Biochemist: The target is Peptidase S24, with the sequence: MDNYKGIFVDVKEILDQWKSEQKLKTYKDLAIFLGVAPNTLDVWKQRGSIPPKNILKYIQMHSSIKSTNTISIRYFPDIYASAGFGNTNENENFQIINVDKTFLTEVLGVPYKTQYDMIKIYGESMEPFIQNGSFIIIDTTRNSLDKIRNGDVVIFRNSNNELFCKRILKNAFDDDIVISSDNFNFGDKKVKKSALKDHVFIGAVICSCNAKIFLNQIERV

The starting minibinder is: SVPDRLEKEFSKVLMKASPNTPTLKKTESKEIFLEHLSFAEKFTKEFIDEAKRELKKSKDPKEKEELRDKILEWSSISNQIIEIKKEIYKRKNS

Co-folded model of the target and the binder:
């Protein structure tokens, strides 16, 4: 069967259709939705193809939006062992966690979006607000200094590819950025925006989950 | 390279399976989507088989390693397509 040979597919037409299906206004918005760098769409157009893994991820996202009462969240269990969470050049290992839409929006109060990521966070620098071992839900549309709002808690990798969760404080008047730890036992760092050019911003934390389990303790008597 | 050429051709087949017809008829878009997924499932298996044949023929260790990685990736894609189809069928019948 050689029916697939000589198939012409216009990448621009496919990306335009995906943008239309998801009601997105710009290609930059589409890149954010797909979880890729903005220039990656240009690379795909020039190449004449979209990598199979990216096509499948779109198919999965689309099918979950169309007919289910659940939202598929990408959970990255190996993020600290990985070289590349937020790295657009490699796929990370992830698991799909299906979360009930009502639970997400009404119980957790998390706004409905078609795309969220989740990691388990380690470290004490954001305690008490993000406890060591908490699961955090990440809005990856806030994945650059320009998109990060003053006071956002952000996941990023530094120039040494080390993963951090910190509060970003910025103002409109200068290039000063304060990288703040909510745990007062940790110090703040004040840097210029230019010092962060080699940093990879992944997204803003919108929810931290650390369940308190209350078991019946009476029976231990 | 052979792995890159095969992946480009595989990509073209998958792009035809993407949901790029959002407004055929609102009530029947699931059936069209399932047909596209069945097309993708069939040809994903064919590309996996072709990559396996190229792996046997290859004498370049770097090419062989890349082919093994692609076969693993595309086998995972094949399984995921099957699971998406099952999920659509379950929601249709519930």
């Amino acid at each position: 069967m050689d029916n697939y040979k000589g198939i012409f597919v216009d990448v621009k037409e496919i990306l335009d259709q995906w943008k239309s299906e998801q009601k997105l206004k710009t290609y930059k918005d589409l890149a954010i939705f797909l979880g890729v760098a903005p220039n990656t769409l240009d690379v795909w157009k020039q190449r004449g193809s979209i990598p199979p893994k990216n096509i499948l991820k779109y198919i999965q996202m689309h099918s979950s939006i169309k007919s289910t009462n659940t939202i598929s969240i990408r959970y990255f269990p190996d993020i600290y062992a990985s070289a590349g969470f937020g790295n657009t050049n490699e796929n990370e290992n992830f698991q799909i966690i299906n979360v009930d839409k009502t639970f997400l929006t009404e119980v957790l109060g998390v706004p409905y979006k078609t795309q969220y990521d989740m990691i388990k966070i380690y470290g004490e620098s954001m305690e008490p607000f993000i406890q060591n071992g908490s699961f955090i839900i990440i809005d990856t549309t806030r994945n650059s200094l320009d998109k990060i709002r003053n006071g956002d808690v952000v996941i990023f990798r530094n120039s040494n590819n080390e993963l951090f969760c910190k509060r970003i404080l910025k103002n409109a008047f200068d290039d000063d950025i304060v990288i703040s730890s909510d745990n007062f036992n940790f110090g703040d760092k004040k840097v210029k925006k230019s010092a962060l050019k080699d940093h990879v911003f992944i997204g803003a934390v919108i929810c931290s989950c650390n369940a308190k389990i209350f078991l019946n303790q009476i029976e231990r008597v | 390279s052979v792995p890159d050429r095969l992946e480009k051709e595989f990509s073209k087949v998958l792009m035809k399976a993407s949901p790029n017809t959002p407004t055929l008829k609102k009530t029947e878009s699931k059936e069209i989507f399932l047909e596209h997924l069945s097309f993708a499932e069939k040809f994903t298996k064919e590309f996996i088989d072709e990559a396996k044949r190229e792996l046997k023929k290859s004498k370049d260790p770097k090419e062989k390693e890349e082919l093994r990685d692609k076969i693993l990736e595309w086998s995972s894609i094949s399984n995921q397509i099957i699971e998406i189809k099952k999920e659509i069928y379950k929601r249709k019948n519930s």

Structural biologist: All the structures, and every verdict on how an edit affects binding, are computed rather than measured.

Biochemist: The first trial is E83D. What does that do?

Structural biologist: The binder's Glu83, in helix 3, has no consistent partner on the target. The edit is predicted to be tolerated, and the starting design remains the current lead. Asp83 only grazes the target's Asn69 and Thr70, so the length of this acidic side chain probably matters little.

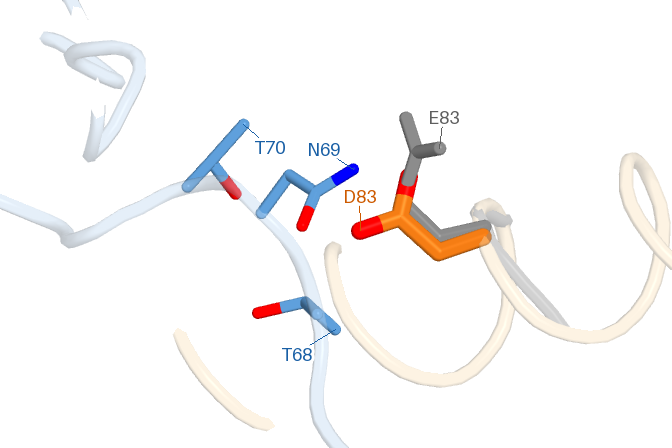
E83D near target Thr68, Asn69 and Thr70, with the old side chain gray, the new one orange and target residues blue. These views use one predicted model apiece and draw its polar contacts as dashes; the discussion ignores those that don't recur across predictions.

Biochemist: What about F47K, in helix 2?

Structural biologist: Phe47 rests against the target's Tyr4. With lysine, predicted binding is far weaker, and the complex cannot be modelled reliably. A flexible, charged side chain is probably a poor substitute for a ring that offers tyrosine a broad nonpolar surface.

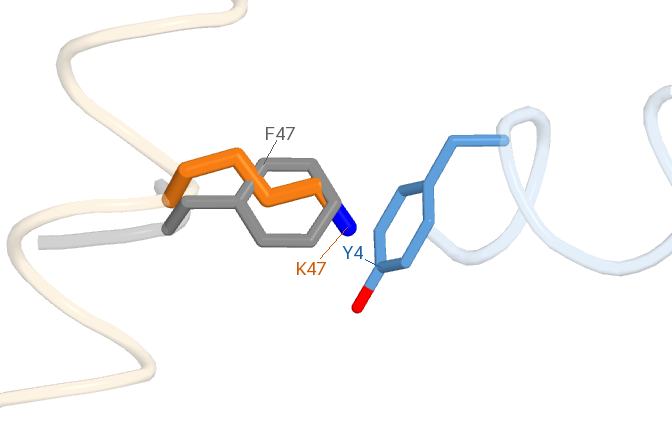
F47K beside target Tyr4, overlaid on the earlier pose.

Biochemist: And I84S?

Structural biologist: Ile84, in helix 3, leans on the target's Gln60. The predicted effect is negative. No dependable pose emerges, but small, polar serine would presumably give up the packing that isoleucine supplies.

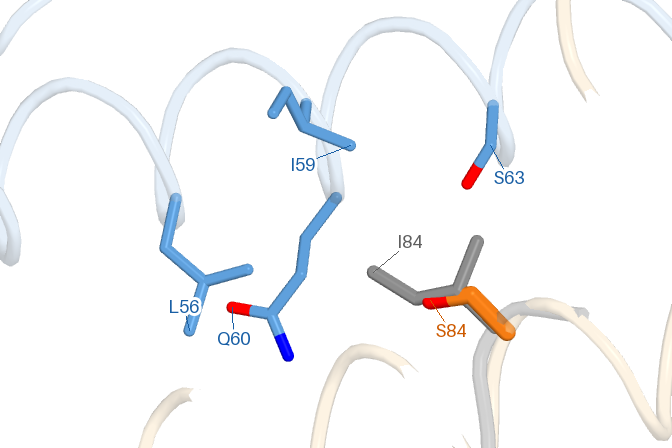
I84S with target Leu56, Ile59, Gln60 and Ser63.

Biochemist: How does L14I fare?

Structural biologist: Leu14, in helix 1, sits against the target's Pro52 and Ile55. Predicted affinity decreases, and the binder's placement becomes uncertain. The two side chains match in size, so shape is the likely issue: isoleucine branches closer to the backbone.

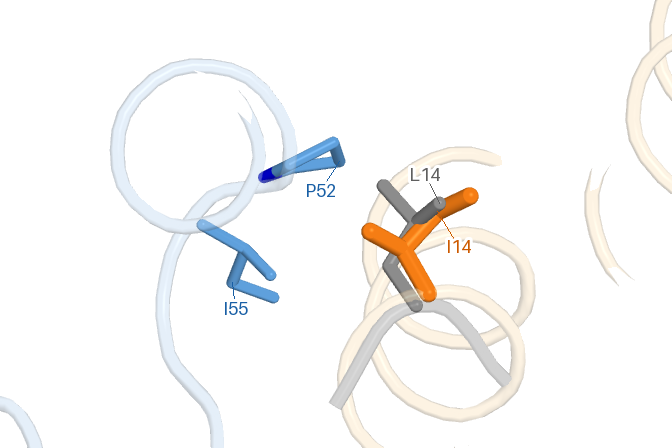
L14I next to target Pro52 and Ile55.

Biochemist: What happens with Q80L?

Structural biologist: Gln80, in helix 3, touches the target's Leu56 and hydrogen-bonds to its Gln60. The edit is predicted to be damaging, and leaves no trustworthy pose. Leucine's side chain cannot form that hydrogen bond, which may explain the loss.

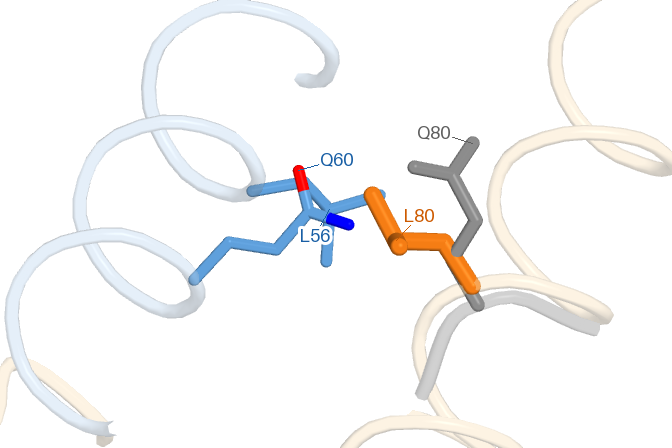
Q80L with target Leu56 and Gln60.

Biochemist: And I77V, on the same helix?

Structural biologist: Ile77 lies against the target's Pro52 and Leu56. Predicted binding is weaker. The new contacts are uncertain, but valine is a carbon shorter and may fill this nonpolar patch less well.

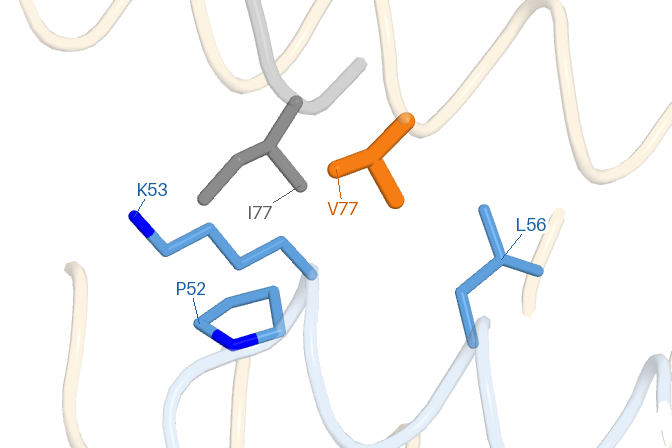
I77V among target Pro52, Lys53 and Leu56.

Biochemist: What does F43M do?

Structural biologist: Phe43, in helix 2, also meets the target's Tyr4. Predicted affinity is about unchanged, so the edit is not kept. Met43 still reaches Tyr4, while the binder's Pro19 loses touch with the target's Tyr58. A flexible hydrophobic side chain seems able to stand in for this ring.

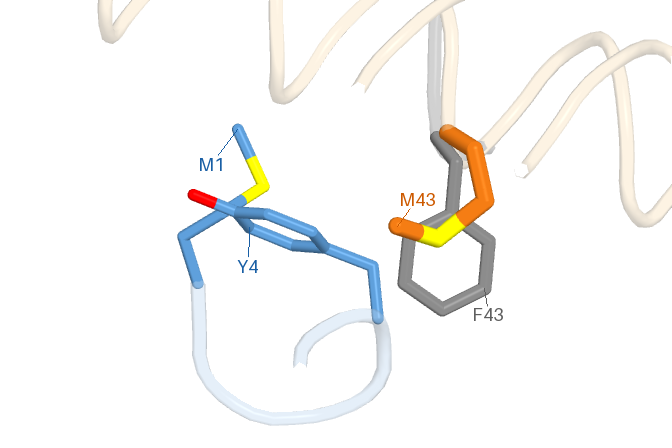
F43M near target Met1 and Tyr4.

Biochemist: How about M15W?

Structural biologist: Met15, in helix 1, nestles among the target's Val9, Ile14, Ile50 and Ile55. The predicted effect is negative, with no reliable arrangement of the complex. Rigid, bulky tryptophan probably cannot adapt to this hydrophobic pocket as methionine does.

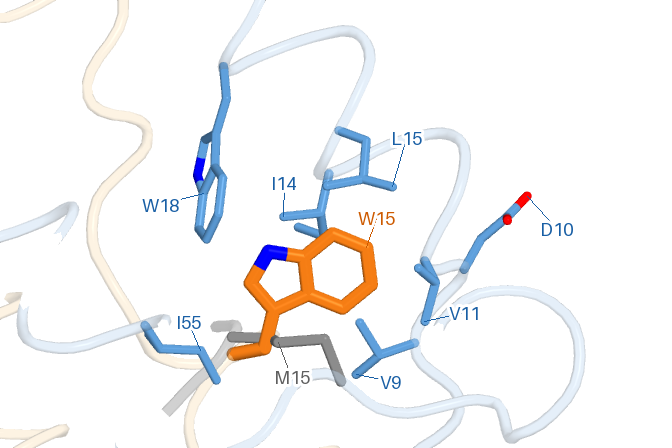
M15W amid target residues including Val9, Ile14, Trp18 and Ile55.

Biochemist: And P19I?

Structural biologist: Pro19, near the end of helix 1, contacts the target's Tyr58 and His62. Predicted binding is stronger, and this variant becomes the current lead. Ile19 settles against the target's Ile14 instead. The gain may come from that hydrophobic contact, from restoring the helix backbone NH that proline lacks, or both.

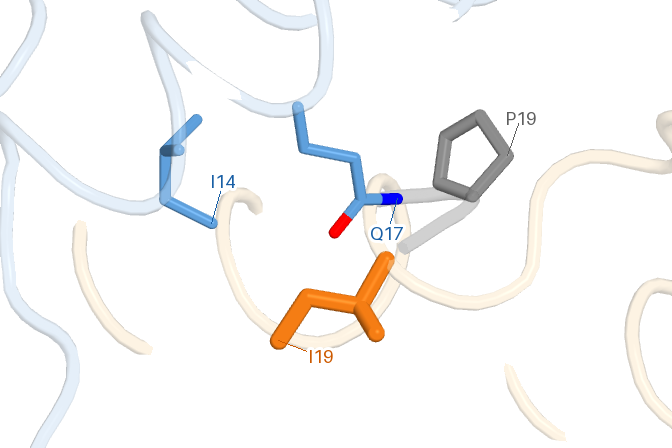
P19I with target Ile14 and Gln17.

Biochemist: With P19I carried forward, what does F10H do?

Structural biologist: Phe10, in helix 1, rests on the target's Pro52. Predicted affinity decreases relative to the current lead. His10 still meets Pro52, and the binder's Lys56 gains contact with the target's Glu92. The more polar ring may simply suit proline's nonpolar surface less well.

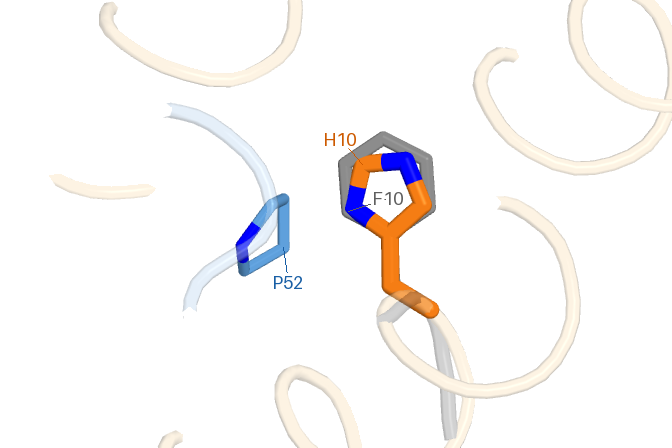
F10H beside target Pro52.

Biochemist: What about T23N?

Structural biologist: Thr23, in the loop after helix 1, just brushes the target's Glu21 and His62. The edit is predicted to be damaging. Asn23 has no lasting target contact, while the binder's Leu72 picks up the target's Arg74. These small changes do not clearly explain the result.

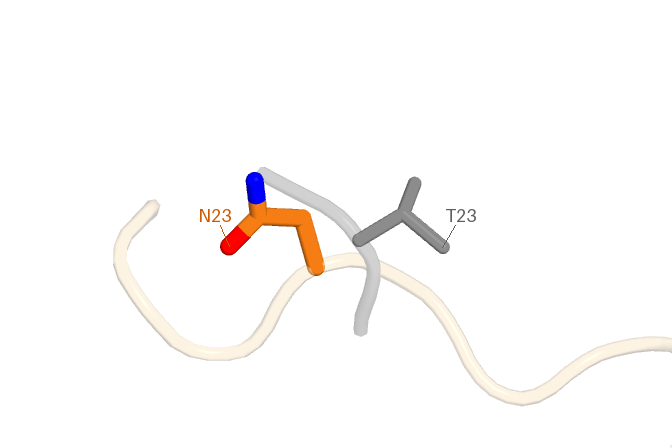
T23N, with no target residue close enough to be drawn.

Biochemist: How does S18K turn out?

Structural biologist: In the current lead, Ser18 of helix 1 sits against the target's Ile59. Predicted binding is far weaker. Lys18 finds no steady partner and the binder shifts. Its Ile19 moves from the target's Ile14 to Ile59, its Met15 loses the target's Val11, and its Lys12 reaches the target's Ile7 and Val9. A long, charged side chain probably cannot fit where serine does.

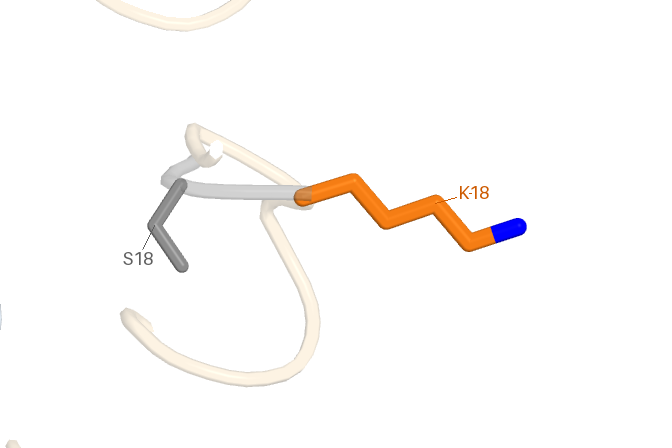
S18K, with no target residue within drawing range.

Biochemist: And R68K?

Structural biologist: Arg68, in helix 3, makes no persistent target contact in the current lead. The predicted effect is neutral, so arginine stays. Lys68 touches the target's Phe94 and forms a salt bridge with its Glu92, while the binder's Glu83 meets the target's Thr68. The bridge may add little because water competes for both charges.

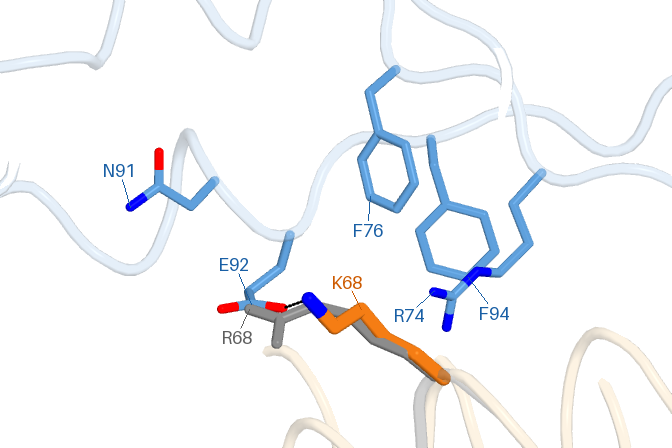
R68K near target residues including Arg74, Glu92 and Phe94.

Biochemist: What happens with R91S?

Structural biologist: Arg91, in the loop after helix 3, hydrogen-bonds to the target's backbone at Ser63 and Ser64 and lies against its Ile65. Predicted affinity decreases. Ser91 keeps none of these contacts, and the binder's Lys16 loses the target's Ile7. Serine is probably too short to span the gap.

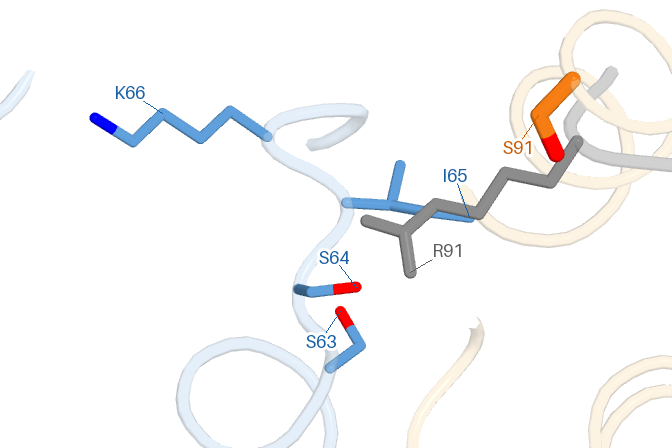
R91S with target Ser63, Ser64, Ile65 and Lys66.

Biochemist: What about F10V?

Structural biologist: This again replaces the helix 1 ring that rests on the target's Pro52. The edit is predicted to be advantageous and joins the current lead. Val10 keeps the Pro52 contact. The binder's Leu14, Lys16 and Ile19 gain the target's Leu56, Val9 and Gln17, respectively, while its Ile19, Phe43 and Ile77 lose the target's Ile14, Tyr4 and Leu56. Taken with F10H, this suggests that nonpolar character matters more than a ring, and that a smaller side chain lets the helix settle differently.

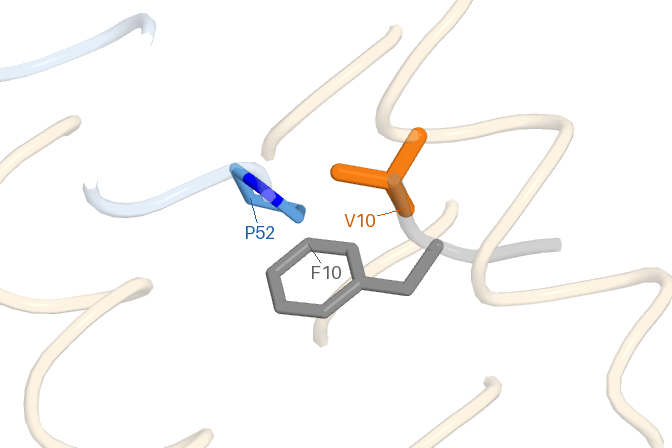
F10V beside target Pro52.

Biochemist: Which design comes out best overall?

Structural biologist: P19I/F10V, whose predicted binding is far stronger than the starting design's, with a confidently modelled interface. Its sequence is: SVPDRLEKEVSKVLMKASINTPTLKKTESKEIFLEHLSFAEKFTKEFIDEAKRELKKSKDPKEKEELRDKILEWSSISNQIIEIKKEIYKRKNS

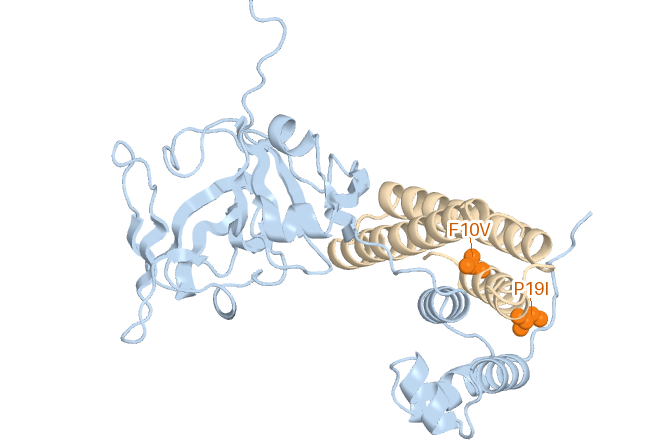
The whole final complex, with the target pale blue, the binder pale orange and the P19I/F10V side chains as orange spheres.

Biochemist: So what does this target want from a binder?

Structural biologist: The predictions favor well-fitted hydrophobic side chains against the target's Pro52, Ile55 and Leu56 and the pocket around its Val9 and Ile14. On the binder, that means compact Val10, leucine at 14, flexible Met15 and isoleucine at 77. Nearby, they favor small Ser18, isoleucine over proline at 19, and the bulk of Ile84.

They also favor the binder's long Arg91, which reaches the target's backbone, and retaining Gln80, Thr23 and Phe47. The reasons for those are less certain: Gln80's initial hydrogen bond and Phe47's initial contact are absent from the final model, and Phe47 might also support the binder's fold.

The edits to avoid put lysine at binder position 18 or 47, tryptophan at 15 or histidine at 10, or shorten the side chain at 77, 84 or 91. Conservative edits at 43, 68 and 83 leave predicted binding about the same, even when one adds a salt bridge.